The target is a thioredoxin domain-containing protein from Paenibacillus, with this sequence: MKEMNQQELLEALERKGEPLVVFFYTPLCGTCKAARRMLEVAEHLLPKELLIAAGNVNMLPMLVNTYRISSVPALLVAPADRSKAPHIYYSMGSVERVLDYIRSVTS

Our starting nanobody, numbered sequentially along its chain, is: QLQLVESGGGLVQAGGSLRLSCTASGSTYGQGWFRQGPGKEREFVAVIRVWDGSTYYVDSVKGRFTISRDNAKNTLYLQMNSLKSEDTAVYYCAATNWDRSNLRLYWGKGTRVTVSS

In silico complex, binder last:
Amino acid sequence: MKEMNQQELLEALERKGEPLVVFFYTPLCGTCKAARRMLEVAEHLLPKELLIAAGNVNMLPMLVNTYRISSVPALLVAPADRSKAPHIYYSMGSVERVLDYIRSVTS
Amino acid sequence: QLQLVESGGGLVQAGGSLRLSCTASGSTYGQGWFRQGPGKEREFVAVIRVWDGSTYYVDSVKGRFTISRDNAKNTLYLQMNSLKSEDTAVYYCAATNWDRSNLRLYWGKGTRVTVSS
């Protein structure tokens, strides 16, 4: 996963042409650590072209406000054409579920 | 449809070794091993990314299990060393590929590994 700051994430979310996955976390969050491990597994199973970014919400006040991020861990999944709003998922109980969330933007 | 066929499971004594194989009928982006122990949910074991060979393991098998691929045979392996009773499970091969415009996750039927004390 690629760590990104607020400006990088805002630019990536505005850019069309490729789907985008963003993992939101805080440094001392135990459930975020487990979710990060699931995303590392998922990244090994996904196409090279699919970008998975990560961001510490304490450094992302504009994204938290814009997308109404209400808790961490959170997974934001944005379609390539950006014509539809991104989906935000909070339940990352398994690798299979994480892959299902990500699959929704690759179709 | 992608087909996955596992083999190499069996009964082994604690401290022993086994090698699992999984042959895929077509191309894959990534492959991995998952396992389901008695009364437990299926859990991740190891994955390998096809295009660069990068690997990732669950902490409980690090240093004991090695995932690898033979590209010529289109076969995924799991070398399991220093086996423990908690490694007893049905081991599933998993793989991903595109089906037209949809990414799909495919599963094998599983191969049973039993580690006795």

Every structure and binding effect that follows is computed rather than measured.

## Trial 1: S54H

Next to the starting design, the S54H variant is predicted to bind the target about equally well. Ser54, in the binder's CDR2 loop, makes a hydrogen bond to the target's His44. Histidine is larger but also polar, and it keeps that bond, which may explain the tie. The starting design remains our reference, meaning the best design so far and the basis for the next trial.

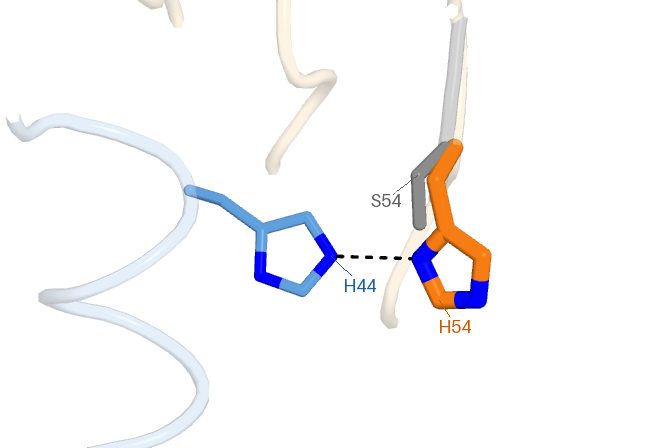
S54H beside target His44, with the old side chain in gray, the new one in orange and the target in blue. Here and below, any dashes link polar atoms that lie close in one sampled model; the description keeps to bonds found in a majority of the models.

## Trial 2: S101G

Carrying S101G, the modelled complex appears more stable than the reference. This CDR3 serine only grazes the target's Thr106 and Ser107, and glycine makes little contact either. The gains come elsewhere: the binder's Leu103 forms a backbone hydrogen bond to target Arg103, its Leu105 packs against that arginine, and its Arg42 forms a salt bridge with target Glu96. Glycine's flexibility may let the loop settle against this helix. We carry S101G forward.

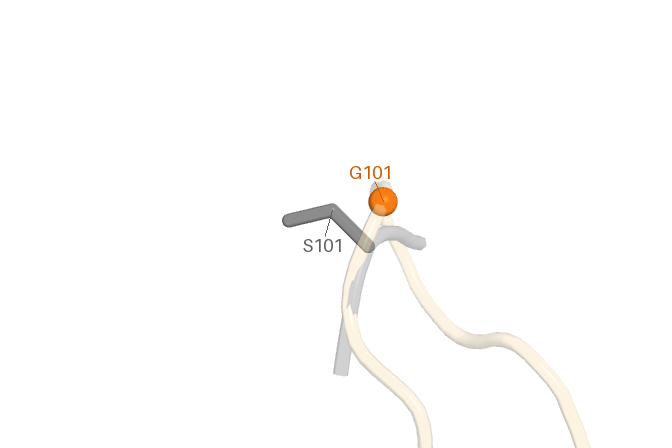
S101G, with no target residue close enough to be drawn.

## Trial 3: Y29V/Q31M

With Y29V/Q31M, predicted binding improves greatly over the reference. In CDR1, valine rests on the target's Pro47 as tyrosine did, while methionine, like glutamine, only brushes its Leu45. Over in CDR3, Trp98 gains contact with target Pro19 and Leu50, and Leu103 shifts from target Pro47 to Leu46. A smaller residue at 29 and a less polar one at 31 may suit this hydrophobic patch, but we cannot divide the credit. Both join the reference.

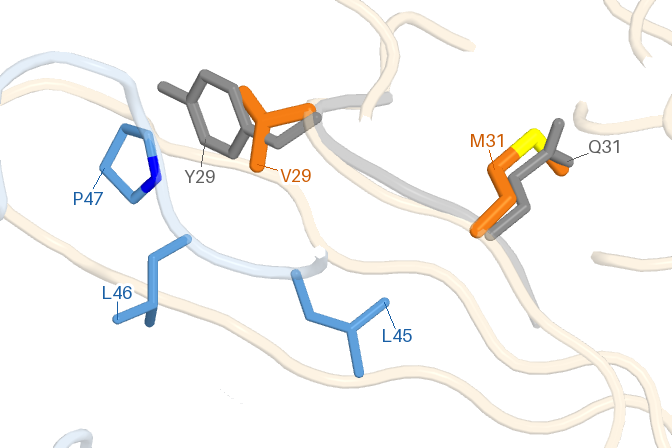
Y29V/Q31M with target Leu45, Leu46 and Pro47.

## Trial 4: W51S

We try W51S, and binding holds roughly steady, per the model. The binder's Trp51 lies against target Lys48, which serine hardly reaches. Instead, the binder's Asp52 forms a salt bridge with that lysine, while its Arg49 packs there and hydrogen-bonds to the backbone of target Glu43. These gains may offset the missing ring and some packing lost by the binder's Val29 and Trp98. We keep Trp51.

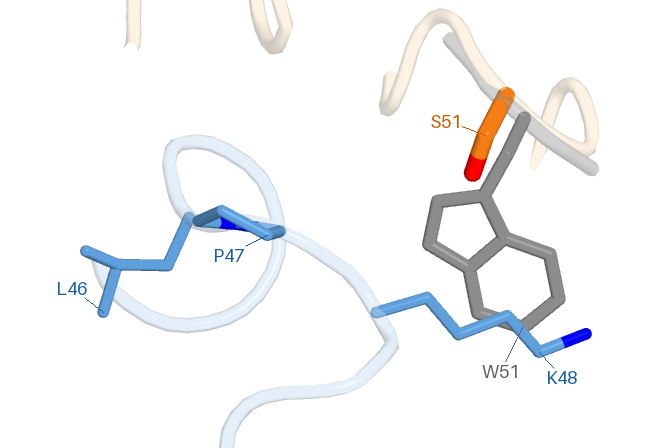
W51S near target Leu46, Pro47 and Lys48.

## Trial 5: V47L/S54L

Following V47L/S54L, the complex is predicted to be far less stable. The binder's Leu47 meets the same target residues as valine did: Val41, His44 and Leu45. At binder position 54, nonpolar contact replaces the hydrogen bond to His44, and nearby Tyr56 loses touch with target Glu40. Extra bulk against the helix, the lost bond or both could be responsible. Neither mutation is kept.

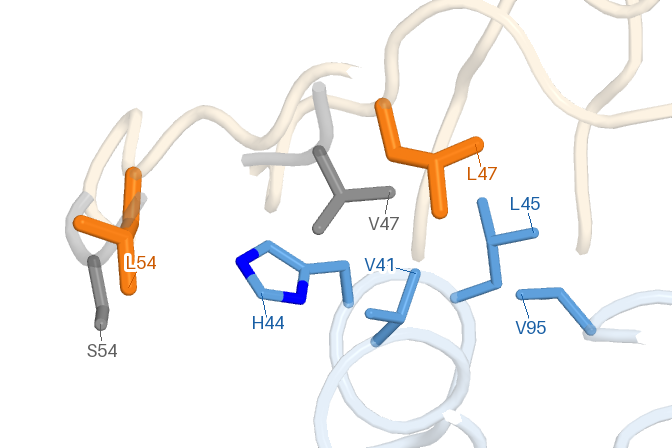
V47L/S54L with target Val41, His44, Leu45 and Val95.

## Trial 6: R49K

Next to the reference, the R49K variant is expected to bind worse. Lysine preserves the positive charge and still lies against target His44, but the binder's Ser54 loses its hydrogen bond to that histidine. Arginine's flat, broad tip may help organize this corner in a way that charge alone cannot. Arg49 stays.

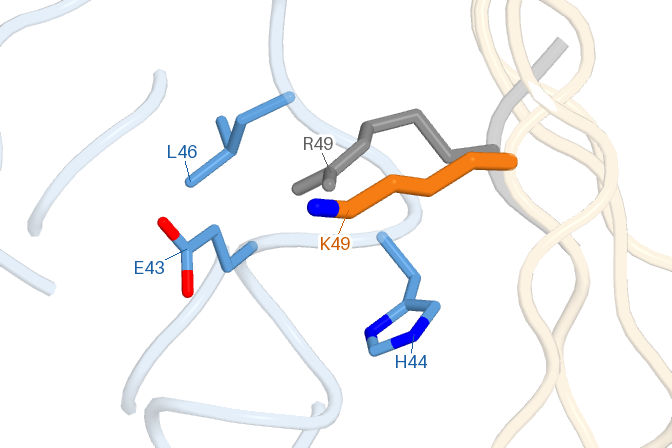
R49K beside target Glu43, His44 and Leu46.

## Trial 7: G30S

Carrying G30S, the computed complex appears far less stable than the reference. The binder's Gly30 sits just within reach of target His44 and Leu45. The variant cannot be placed reliably on the target, so we have no new contacts to interpret. Perhaps there is no room for a side chain, or CDR1 needs a backbone shape that favors glycine. We keep Gly30.

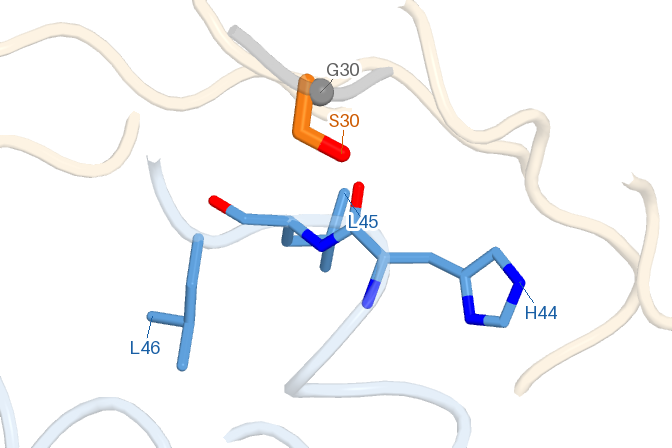
G30S laid onto the reference's pose, with target His44, Leu45 and Leu46.

## Trial 8: T55H/W98L

With T55H/W98L, predicted binding deteriorates versus the reference. Binder position 55 only skims target His44, before and after. Trp98, however, spreads across the target's Pro19, Pro47, Leu50 and Thr106, and leucine retains just Pro47. The binder's Tyr56 also loses its packing against target Glu40 and His44. Removing the broad aromatic surface is a plausible cause, although the pair does not isolate it. The reference stands.

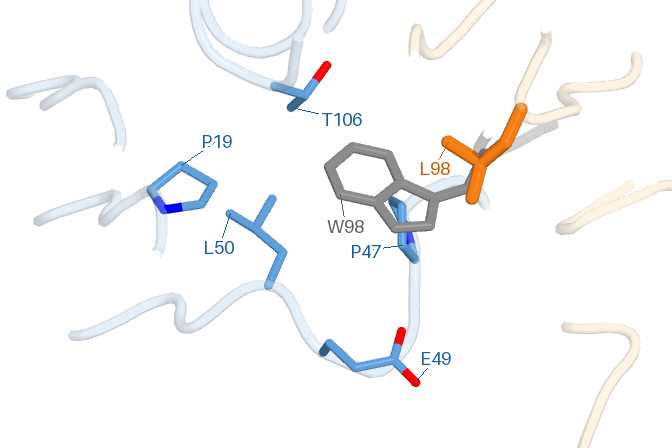
W98L among target Pro19, Pro47, Glu49, Leu50 and Thr106.

## Trial 9: R49N

We try R49N, and modelled binding drops sharply. Asparagine still contacts target His44 and even adds a hydrogen bond to its backbone, while the binder's Leu103 loses a backbone hydrogen bond to target Thr106. The local contacts do not explain so large a drop. Taken with lysine's milder penalty, it suggests that arginine's length, charge and shape all contribute. We retain Arg49.

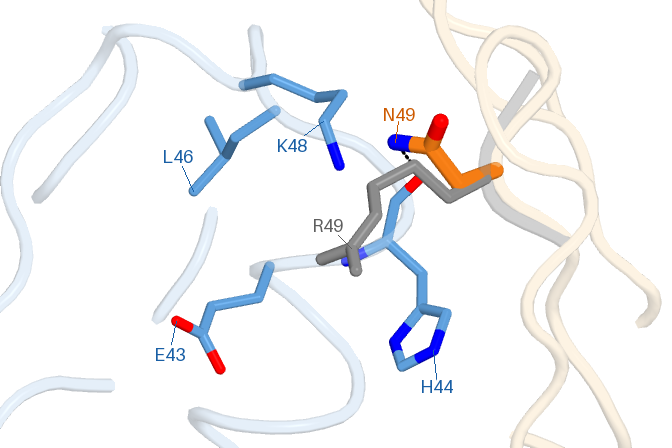
R49N with target Glu43, His44, Leu46 and Lys48.

## Trial 10: R104P

Following R104P, the predicted complex is less stable. Neither residue at this CDR3 position makes much contact with target Arg103. Next door, though, the binder's Leu103 gives up its backbone hydrogen bond to target Thr106. Proline restricts the backbone, so it may distort the loop even from the edge of the interface. Arg104 stays.

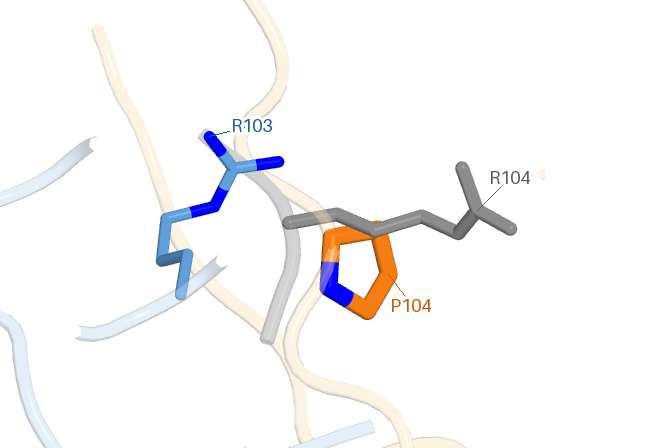
R104P near target Arg103.

## Trial 11: Y56W

Next to the reference, the Y56W variant is predicted to bind worse. The binder's Tyr56 lies along the target helix at Glu40, Val41 and His44. Tryptophan covers these and reaches Arg37 too, while the binder's Leu103 slips from target Leu46 to Pro47. The larger ring may shift how the nanobody sits, so a wider local footprint need not help overall. We keep tyrosine.

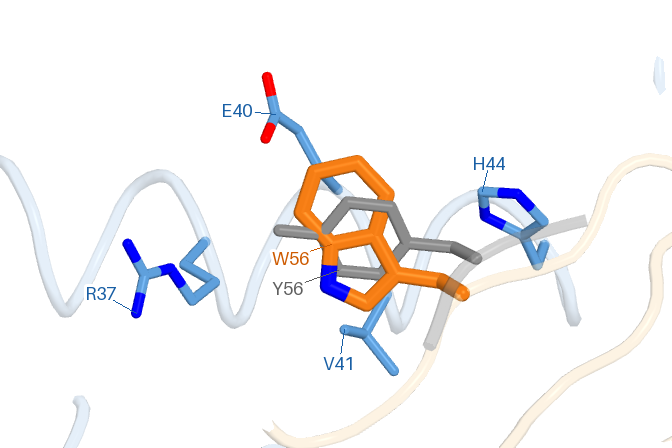
Y56W against target Arg37, Glu40, Val41 and His44.

## Trial 12: L103I/L105I

Carrying L103I/L105I, the modelled complex appears about as stable as the reference. Binder position 105 keeps its packing against target Leu99 and Arg103. Position 103 holds target Leu46 and gains Pro47, but loses Arg103 and Thr106, including the backbone hydrogen bond to the latter. A new salt bridge from binder Glu41 to target Arg97 may compensate.

Notice that the binder's Trp98 lets go of target Pro19 and Leu50 here, as it does in several poorer variants, so that change alone cannot explain their results. The reference is unchanged.

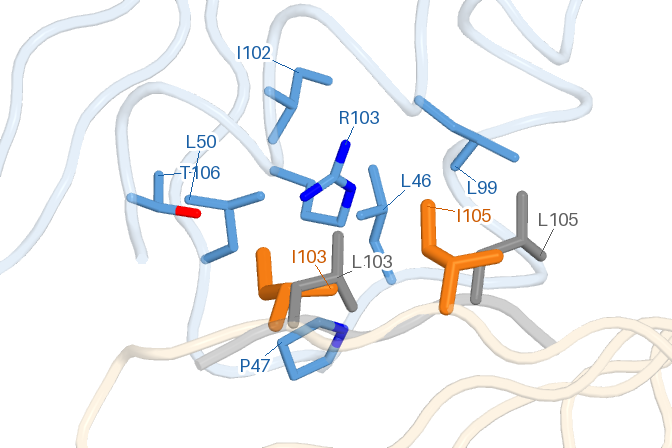
L103I/L105I with target Leu46, Pro47, Leu50, Leu99, Ile102, Arg103 and Thr106.

## Trial 13: G32T

With G32T, computed binding deteriorates versus the reference. The binder's Gly32 scarcely meets target Leu45, whereas threonine packs against it. Meanwhile, the binder's Val29 moves from target Pro47 to Leu46, and its Tyr56 loses target His44. Filling this space may push neighboring residues out of better positions. We keep Gly32.

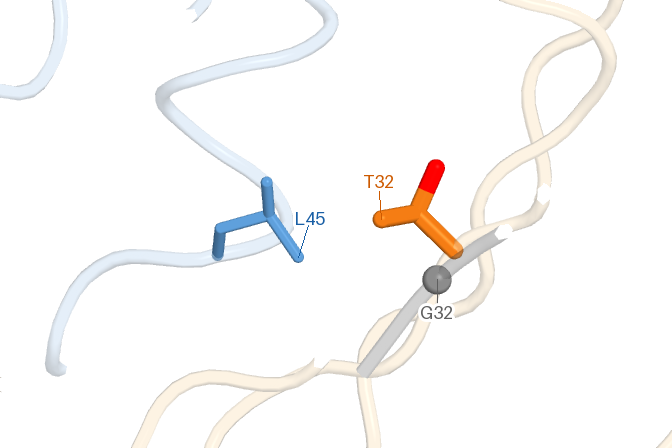
G32T beside target Leu45.

## Trial 14: S54A/T96F

We try S54A/T96F, and binding falls steeply, per the model. Alanine cannot make Ser54's hydrogen bond to target His44. In CDR3, Thr96 both touches target Leu45 and hydrogen-bonds to its backbone. Phenylalanine extends the packing to the target's Leu46, Leu99 and Arg103, but forfeits that bond. Lost polar interactions or crowding could outweigh the added surface, and we cannot blame either mutation alone. Both are dropped.

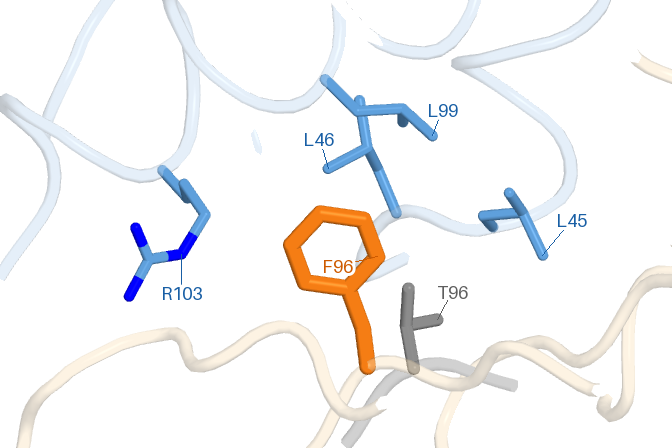
T96F among target Leu45, Leu46, Leu99 and Arg103.

## Trial 15: N102D

Following N102D, the complex is predicted to be more stable. The binder's Asn102 rests against target Ser107, whereas aspartate forms a salt bridge with target Arg103. The binder's Gly101 also gains a backbone hydrogen bond to target Thr106, and its Val29 adds contact with target Leu46.

There are apparent costs: the binder's Arg104 approaches the like-charged target Arg103, and some packing against target Pro19, Val41 and Val95 disappears. The new charge pair plausibly helps outweigh them. N102D joins the reference.

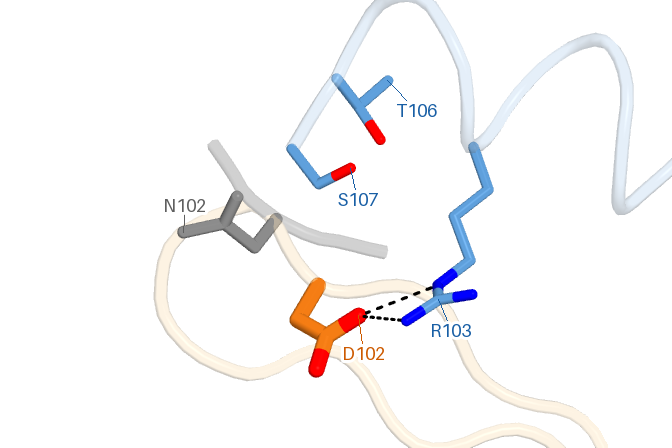
N102D with target Arg103, Thr106 and Ser107.

## Trial 16: L105N

Next to this new reference, the L105N variant is expected to bind worse. The binder's Leu105 sits against target Glu96 and Leu99. Asparagine leaves them to contact and hydrogen-bond with target Arg103. That bond seems a poor exchange for covering the hydrophobic Leu99, a reading consistent with isoleucine being tolerated here in the earlier pair. Leu105 stays.

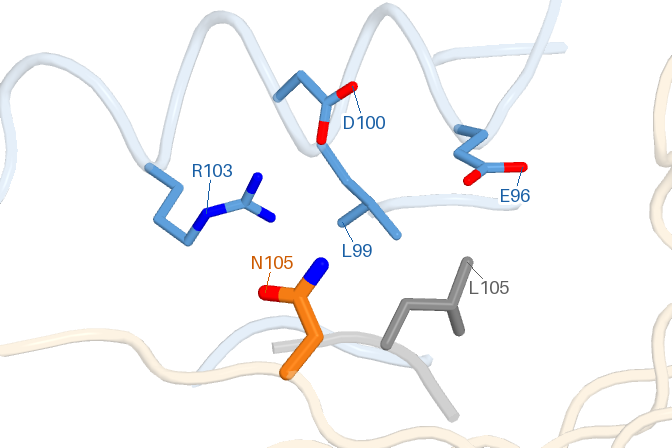
L105N near target Glu96, Leu99, Asp100 and Arg103.

## Trial 17: G30Y/S54K

Carrying G30Y/S54K, the computed complex appears far less stable than the reference. Beforehand, the binder's Gly30 lightly touches target His44 and Leu45, and its Ser54 hydrogen-bonds to His44. Afterward, the placement is too uncertain for us to read contacts. Serine at position 30 was already very costly, so tyrosine is a natural suspect, though lysine may contribute. We keep neither.

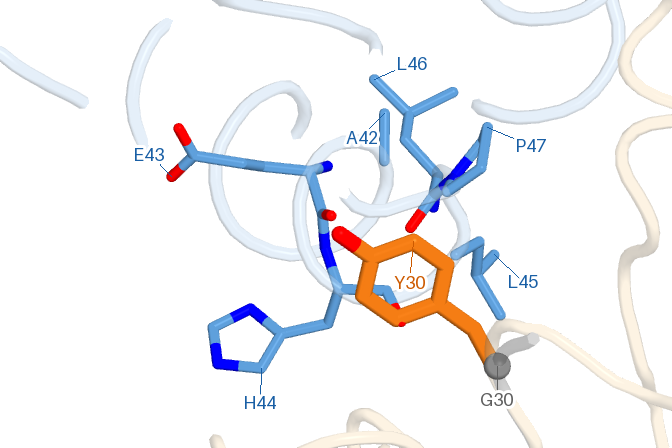
G30Y laid onto the reference's pose, with target residues Ala42 through Pro47.

## Trial 18: V29I

With V29I, predicted binding deteriorates versus the reference. Both side chains lie against the target's Leu46 and Pro47. Farther away, the binder's Gly101 loses its backbone hydrogen bonds to target Thr106 and Ser107, and its Trp98 loses target Leu50. An extra carbon in CDR1 may be enough to nudge CDR3 out of place. We retain valine.

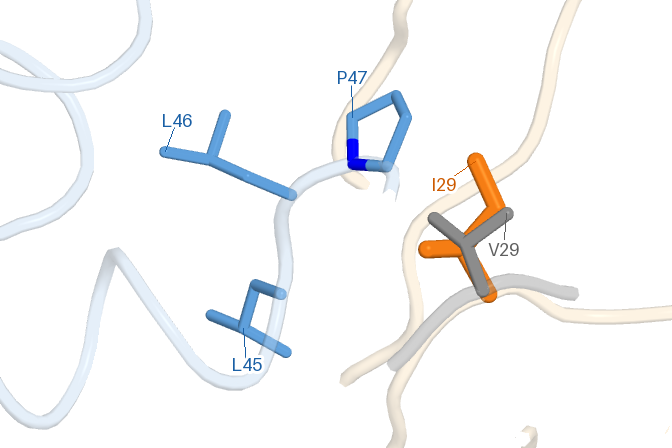
V29I beside target Leu45, Leu46 and Pro47.

## Trial 19: W98Y

We try W98Y, and modelled binding holds about steady. Tyrosine covers the target's Pro47, Leu50 and Thr106 just as tryptophan does, and the binder's Leu103 adds contact with target Ile102. Either aromatic side chain seems able to span a patch that leucine did not. The reference keeps Trp98.

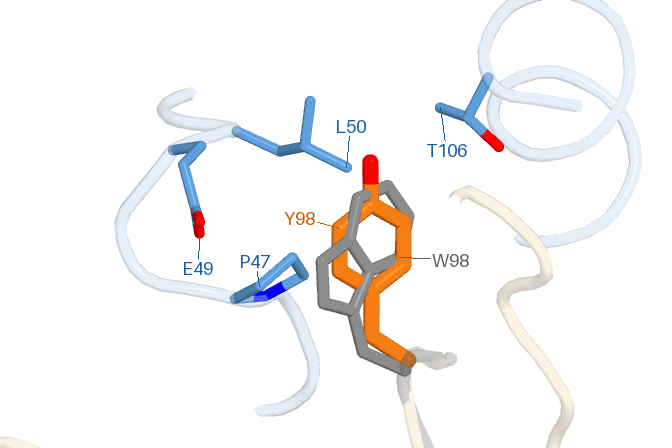
W98Y with target Pro47, Glu49, Leu50 and Thr106.

## What this target wants

The best design overall carries Y29V/Q31M/S101G/N102D and is predicted to bind far better than the start, with a confidently modelled interface.

Its sequence is: QLQLVESGGGLVQAGGSLRLSCTASGSTVGMGWFRQGPGKEREFVAVIRVWDGSTYYVDSVKGRFTISRDNAKNTLYLQMNSLKSEDTAVYYCAATNWDRGDLRLYWGKGTRVTVSS

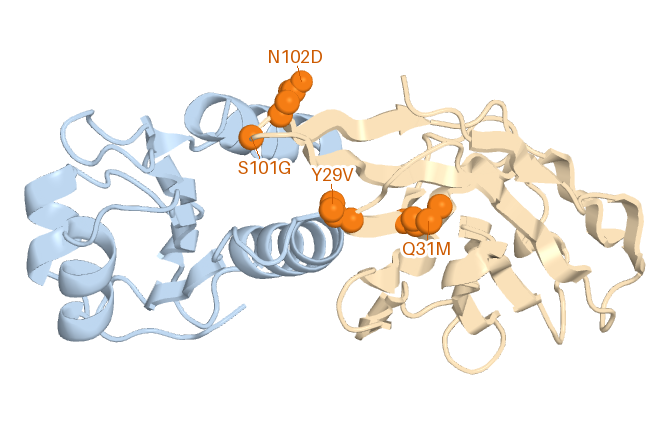
The whole final complex, with the target in pale blue, the binder in pale orange and side chains that differ from the start as orange spheres.

Along the target helix from Glu40 to Leu45, the predictions favor a binder with arginine at 49 and tyrosine at 56. They also support keeping its compact Val47 and hydrogen-bonding side chains at 54 and 96, although that evidence comes mostly from paired mutations. Serine and histidine serve about equally at 54.

Against the target's loop from Leu46 to Leu50, they favor valine at binder position 29, together with methionine at 31, and an aromatic residue at 98. Along the target's C-terminal helix, they favor a CDR3 with flexible glycine at 101, aspartate at 102 to pair with target Arg103, and an aliphatic side chain at 105 to cover target Leu99.

Finally, the predictions argue against replacing the binder's Gly30 or Gly32, putting proline at 104, or enlarging its Val29 or Tyr56. On this surface, an added contact or hydrogen bond is no guarantee of better predicted binding, so we judge each side chain by how the whole interface responds.